# A nanobody interface with a SarA/Rot family regulator

The site considered here asks a binder to cover nonpolar side chains while accommodating the acids and bases that surround them. It belongs to a SarA/Rot family transcriptional regulator from Mammaliicoccus sciuri, and the binder is a nanobody of 113 residues. All structures and outcomes described are predicted by computation, and none is measured.

Target sequence, possibly a single domain: MNMNEVIAYEKKRLSIINKMKELENITMNEIVVLSILRECSLEKINLKFIRHEMNKLDVPFQRPIQYLYNKEFFKKNRSLDDERSIELTHIDYDRIDDILKKLKTLLEEI

Starting nanobody: DVQLVESGGGLVQPGGSLRLSCAASESIFSGSYMAWYRQGPGEQRELVAVISSDGNTNYADSVKGRFTISRDNAKNMVYLLMSNLRPEDTAVYYCNRTLSDPWGQGTQVTVSS

The two are predicted to dock like this:
Amino acid sequence: MNMNEVIAYEKKRLSIINKMKELENITMNEIVVLSILRECSLEKINLKFIRHEMNKLDVPFQRPIQYLYNKEFFKKNRSLDDERSIELTHIDYDRIDDILKKLKTLLEEI
Amino acid sequence: DVQLVESGGGLVQPGGSLRLSCAASESIFSGSYMAWYRQGPGEQRELVAVISSDGNTNYADSVKGRFTISRDNAKNMVYLLMSNLRPEDTAVYYCNRTLSDPWGQGTQVTVSS
Repeated sequence: MNMNEVIAYEKKRLSIINKMKELENITMNEIVVLSILRECSLEKINLKFIRHEMNKLDVPFQRPIQYLYNKEFFKKNRSLDDERSIELTHIDYDRIDDILKKLKTLLEEI
Repeated sequence: DVQLVESGGGLVQPGGSLRLSCAASESIFSGSYMAWYRQGPGEQRELVAVISSDGNTNYADSVKGRFTISRDNAKNMVYLLMSNLRPEDTAVYYCNRTLSDPWGQGTQVTVSS
């Protein structure tokens, strides 16, 4: 990869980041969380599952989860089966799908 | 064109166990979240268990503590070990990559005394 290719890649990355911030007020870290939720697709998702998947991608866990919680993408509850574990419930998959569709469109334009 | 093959179903009494297997093509299996779904009589297909590419799992409430999903990435295989089966677990069971079409034929599990 030569310098022109590196610069072109960085311009594309920054363009996507700026556009998603403008359109949805979210960062790439939040997009990673939303993508994990959508791929898992369960109605209730154990928080430890999400933390593990984020750690694999070296994405900080705490802030993106709290931000999305505050924007009401989901609720947090203790698991009925294990009172020590927390799970995400009432996950707004329709809203997540809308956001991921916008991202897909931006990726195809560039 | 057959890209997903489920097997291991059968008739079992309440409290019994079964192990389901799924052979998937490399194009479906590689790098993806794999899942087991089930469809009971007159019902919609529902997701019961998910496994990430490195073995991280999550389960629907209805099967937690009774079902175990696992995968063998070298063989492109996914498994579902079902324990303490109940009549309400009666369904056709399917495996697939999450959010994916098409589907295999599934394997019938019937829990009846």

Residues are numbered sequentially along each chain, not by an antibody scheme. Initially, the binder's Tyr33 (CDR1) and Val50 (CDR2) lie against the target's Cys40, while framework Leu47 meets the target's Leu42. CDR2 also runs along the target helix bearing Phe49, His52, Glu53 and Lys56, and CDR3 reaches the target's Arg38 and Glu39. Edits always refer to the binder. Each mutant is built from and compared with the current lead, at first the starting design.

## CDR2 and the adjoining loops

N56L+N58R+Y59V is predicted to weaken binding greatly, and yields no reliable complex. In the current lead, the binder's Asn56 hydrogen-bonds to the target's Glu53 and Phe49 backbone, and Asn58 to the target backbone at Lys44 and Asn46. Tyr59 only grazes the target's Leu42. Replacing both amides plausibly disrupts this network, though the edits cannot be separated.

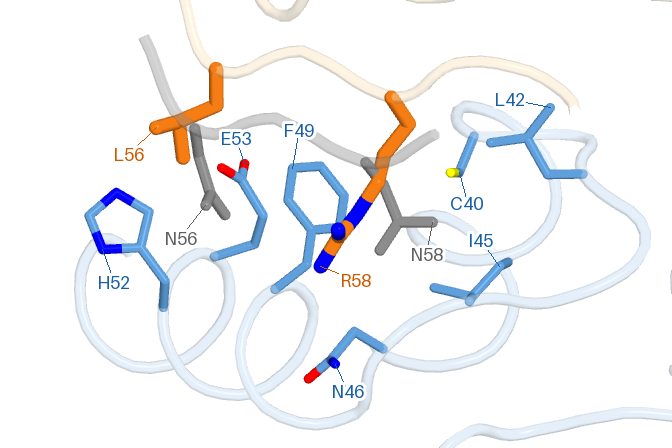
N56L and N58R near the target's Asn46, Phe49 and Glu53, with old side chains gray, new ones orange and target residues blue. In every panel, a dashed line is a polar contact in that particular model; the description keeps to bonds found in a majority of the models.

Y33E+D54G+Y59T is predicted to be severely damaging, with no dependable pose. The binder's Tyr33 covers the target's Glu39, Cys40 and Phe49 and hydrogen-bonds to its Glu53, so glutamate would put an acid between acids. Glycine would also forfeit Asp54's salt bridge to the target's Lys56 and hydrogen bond to its His52.

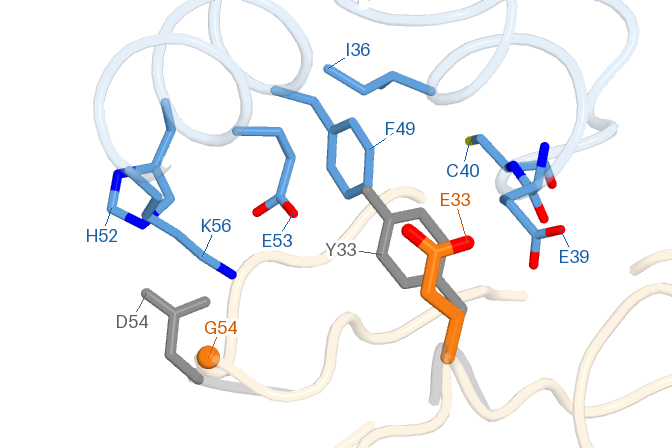
Y33E and D54G, laid onto the earlier pose, beside the target's Glu39, Phe49, Glu53 and Lys56.

On its own, D54E is predicted to be deleterious. The longer acid keeps the salt bridge to the target's Lys56 but loses the hydrogen bond to its His52, and the binder's Leu99 leaves the target's Glu39. Conserving charge is apparently insufficient when the reach changes.

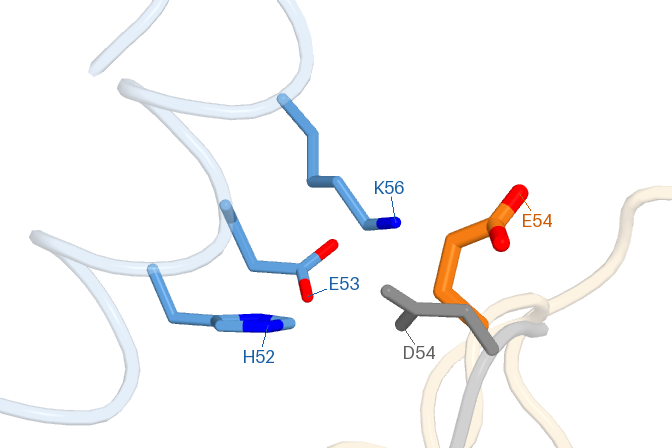
D54E with the target's His52, Glu53 and Lys56.

D54E+N56Y+T98G is predicted to weaken binding sharply, leaving the arrangement of the chains uncertain. Besides the unfavorable longer acid, it puts a bulky ring in place of the binder's Asn56 and removes Thr98's side chain from the target's Glu39. The harm may therefore arise in both CDR2 and CDR3.

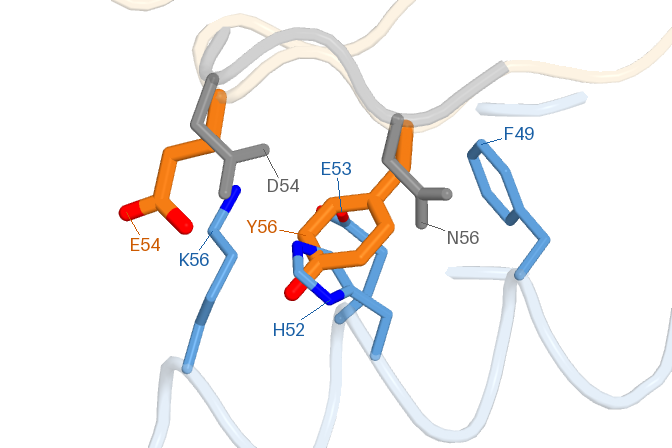
N56Y and D54E, overlaid on the earlier pose, near the target's Phe49, His52, Glu53 and Lys56.

For S52K+N58L, the predicted effect is strongly deleterious, and no credible pose emerges. Lysine might seem to complement the target's Glu53, but the binder's small Ser52 already hydrogen-bonds there and may leave little room. Leucine, meanwhile, cannot reproduce Asn58's bonds to the target backbone.

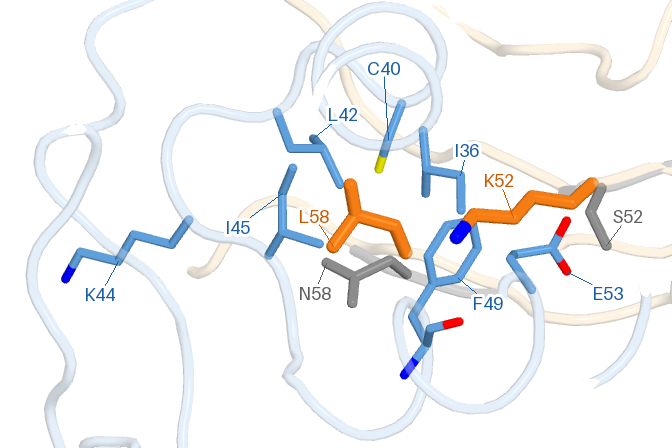
N58L and S52K, placed on the earlier pose, among the target's Leu42, Ile45, Phe49 and Glu53.

D54N+T98S is predicted to be highly damaging, despite the similarity of old and new residues. Asparagine removes the charge paired with the target's Lys56, and serine removes a methyl group beside its Glu39. Without a trustworthy complex, the size of the effect remains unexplained.

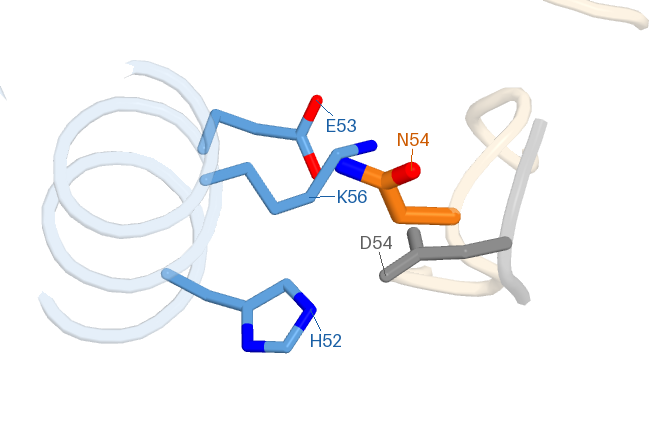
D54N, superposed on the earlier pose, with the target's His52, Glu53 and Lys56.

## The surface around the target's Glu39 and Cys40

T57L+T98V is predicted to weaken binding. Binder position 57 only brushes the target's Phe49 with either residue. Valine at 98 still rests against the target's Glu39, but threonine's hydrogen bonds to that side chain and backbone disappear, making the missing hydroxyl the likelier cause.

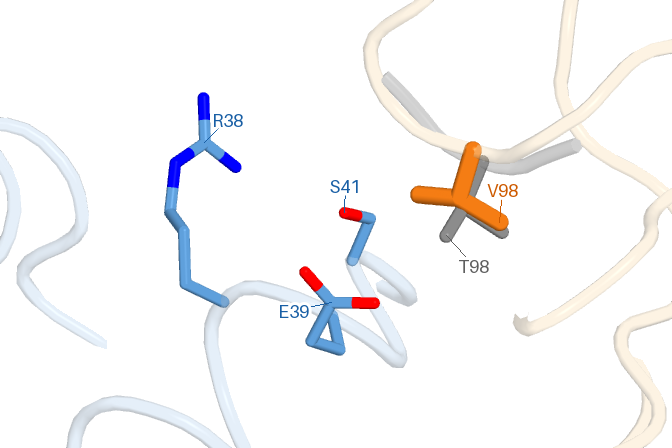
T98V beside the target's Arg38, Glu39 and Ser41.

The single edit V50L is predicted to be very damaging, and no convincing complex forms in the model. The binder's Val50 fits against the target's Cys40 and Leu42. Leucine is equally nonpolar, so its greater length and different branching probably account for the result.

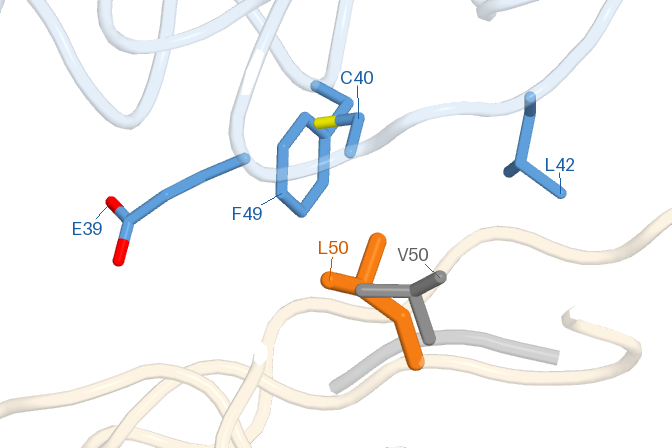
V50L with the target's Glu39, Cys40, Leu42 and Phe49.

Y33F+L99K is predicted to be advantageous, and becomes the current lead. The binder's Phe33 retains tyrosine's packing, gives up the hydrogen bond to the target's Glu53, and gains a backbone hydrogen bond with its Glu39. The ring thus seems more important than the hydroxyl. Lys99 loses leucine's contact with the target's Glu39 and brings a like charge near its Arg38, which offers no obvious benefit, but neither edit is tested alone.

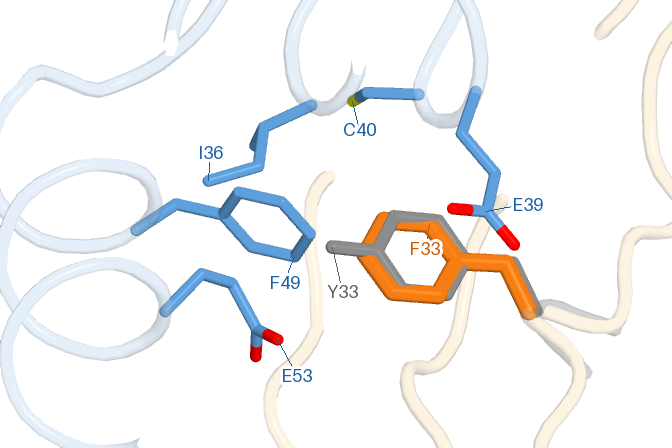
Y33F among the target's Ile36, Glu39, Cys40, Phe49 and Glu53.

## The target's loop at Asn46 and the interface periphery

N58D is predicted to strengthen binding, and joins the current lead. Like the asparagine it replaces, aspartate touches the target's Leu42 and Phe49 and hydrogen-bonds to its Asn46 backbone. The binder's Val50 gains contact with the target's Phe49, while Phe33 loses its backbone bond. A carboxylate may accept the Asn46 hydrogen bond more strongly while occupying nearly the same space.

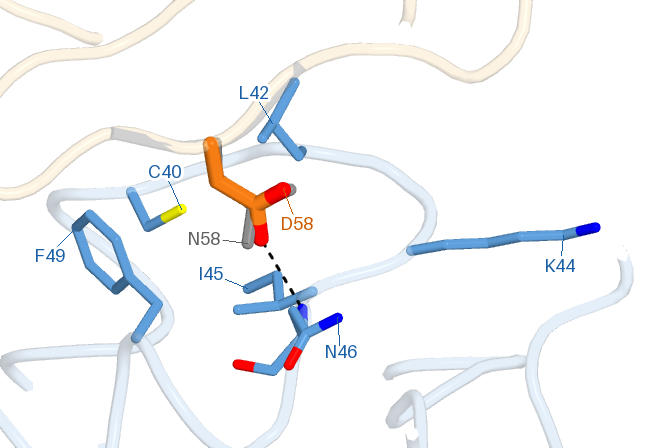
N58D near the target's Leu42, Lys44, Asn46 and Phe49.

In CDR3, D101G is predicted to be deleterious. Neither residue touches the target consistently, so contacts do not explain this outcome. Added loop flexibility is one possibility.

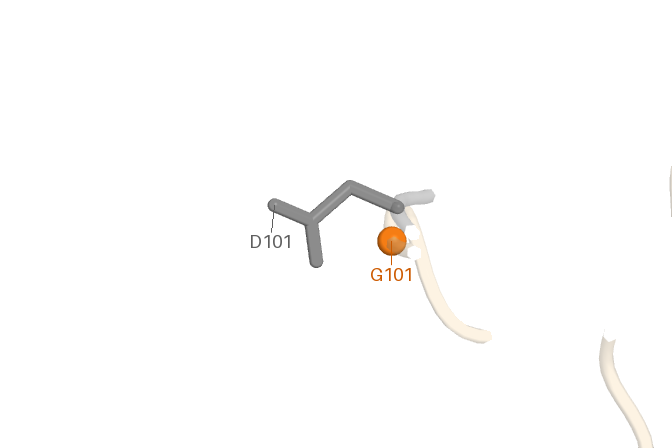
D101G, with no target residue near enough to be drawn.

## CDR1 and CDR2 against the target's Phe49 helix

F33R+D54F+Y59F is predicted to weaken binding drastically, with no reliable placement on the target. Arginine substitutes a flexible, charged chain for the ring covering the target's Cys40 and Phe49, and Phe54 cannot make aspartate's polar contacts. Either change could contribute, whereas binder position 59 is peripheral.

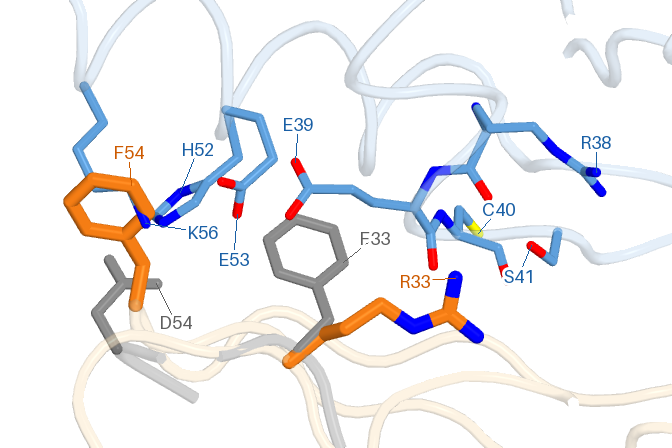
F33R and D54F, laid onto the earlier pose, near the target's Glu39, Cys40, Glu53 and Lys56.

V50I+S53Q+D58E is predicted to be damaging. The binder's Glu58 keeps the bond to the target's Asn46 backbone and extends to its Cys40 and Ile45. However, Ile50 loses the target's Leu42 and Phe49, Phe33 loses its Cys40, and Gln53 makes no lasting contact. The larger side chains may crowd one another out of a close fit.

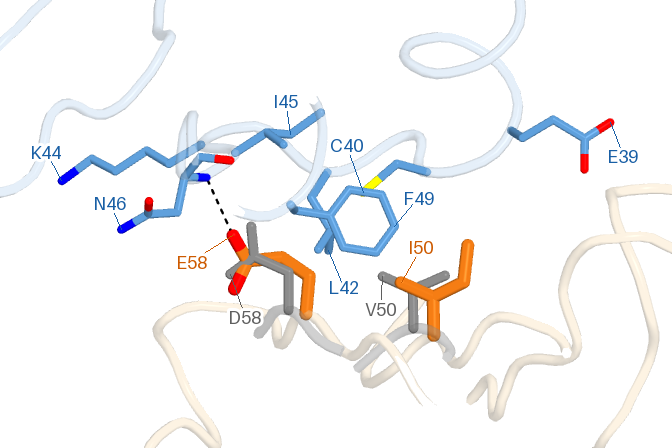
D58E and V50I around the target's Cys40, Leu42, Ile45, Asn46 and Phe49.

N56L alone is predicted to be strongly deleterious. Leucine still lies against the target's Phe49 and His52, but cannot hydrogen-bond to its Glu53 or Phe49 backbone. The binder's Ser52 also loses its bond to that glutamate, and Val50 its contact with that phenylalanine. The amide therefore appears to organize its neighbors.

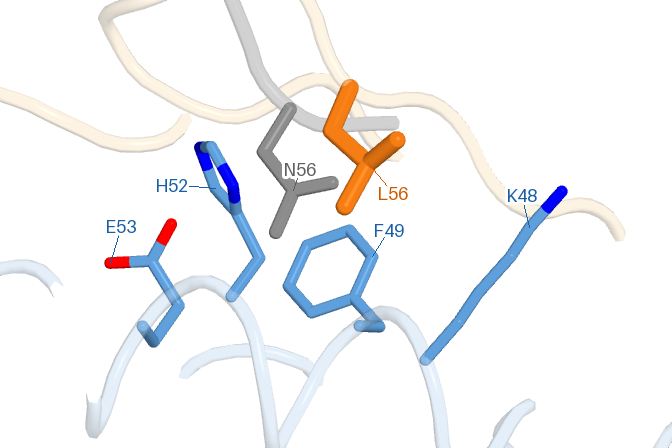
N56L with the target's Lys48, Phe49, His52 and Glu53.

N56L+Y59I is likewise predicted to weaken binding greatly. The same contacts vanish, and isoleucine, like tyrosine, merely skims the target's Leu42. A new hydrogen bond from the binder's Ser53 to the target's Lys56, and packing of Asp54 against its His52, apparently do not compensate.

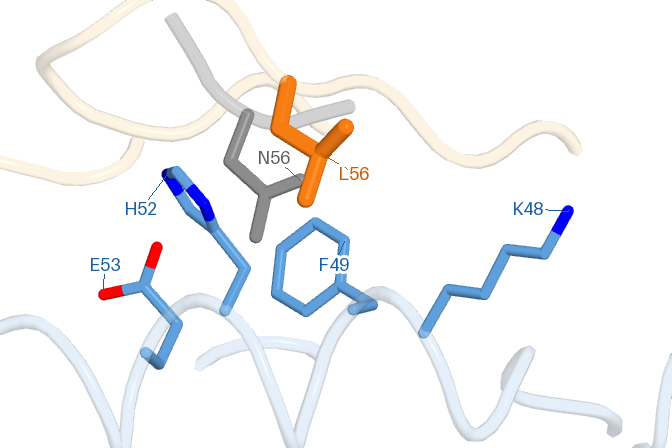
N56L in the double mutant, beside the target's Lys48, Phe49, His52 and Glu53.

S53T+D54Y+S100G is predicted to be beneficial, and becomes the current lead. The binder's Tyr54 exchanges aspartate's salt bridge and hydrogen bond for packing against the target's Glu53, Lys56 and Leu57, also removing an acid from beside that glutamate. Ser52 takes up contact with the target's Phe49, while Val50 leaves it and Asn56 loses its bond to that residue's backbone. Thr53 and Gly100 make no persistent contacts, so tyrosine is a plausible, though unisolated, source of the gain. The earlier mutant with Phe54 also carried F33R and cannot settle whether a ring alone suits this position.

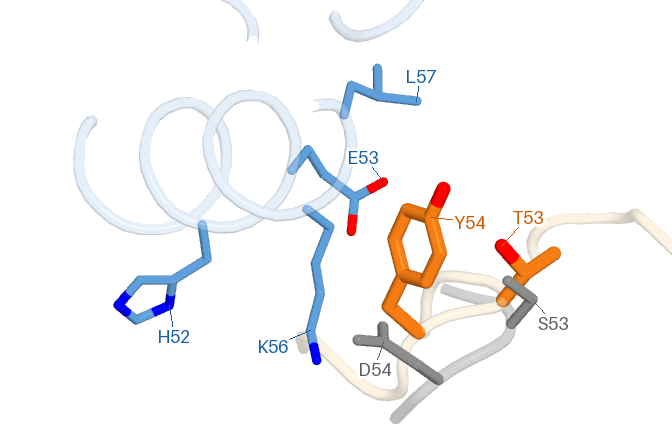
D54Y and S53T near the target's His52, Glu53, Lys56 and Leu57.

## Requirements of the site

The best design overall carries Y33F+S53T+D54Y+N58D+L99K+S100G. It has a confidently modelled interface and is predicted to bind far better than the starting nanobody.

Final sequence: DVQLVESGGGLVQPGGSLRLSCAASESIFSGSFMAWYRQGPGEQRELVAVISTYGNTDYADSVKGRFTISRDNAKNMVYLLMSNLRPEDTAVYYCNRTKGDPWGQGTQVTVSS

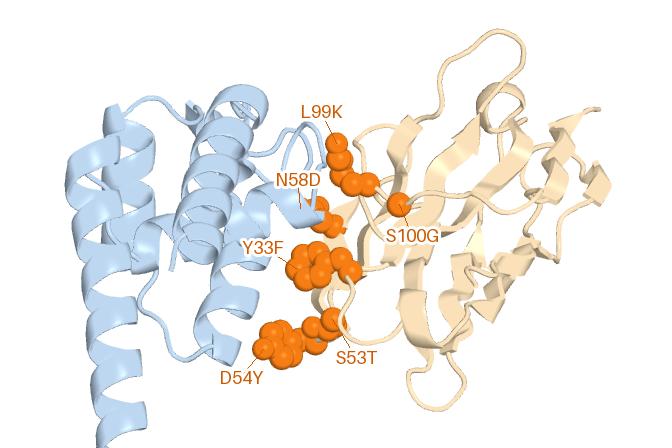
The final complex, with the target pale blue, the binder pale orange and side chains that differ from the start as orange spheres.

The predictions favor a compact nonpolar center, with an aromatic ring at binder position 33 and valine at 50 covering the target's Cys40, Leu42 and Phe49 between them. Around it they favor short polar side chains: Ser52 and Asn56 for the target's Glu53, Asp58 for its Asn46 backbone, and Thr98 for its Glu39. At binder position 54, tyrosine reaching the target's Leu57 is favored in combination with its accompanying edits. Framework Leu47, and the salt bridges from the binder's Asp61 and Lys64 to the target's Lys44 and Glu87, persist but are untested.

The predictions disfavor enlarging binder Val50, making Asn56 nonpolar, lengthening Asp54 to glutamate, and replacing Asp101 with glycine. Less certainly, because the edits come in groups, they also disfavor charge at binder position 33, larger residues at 52 or 58, and changes to Thr98.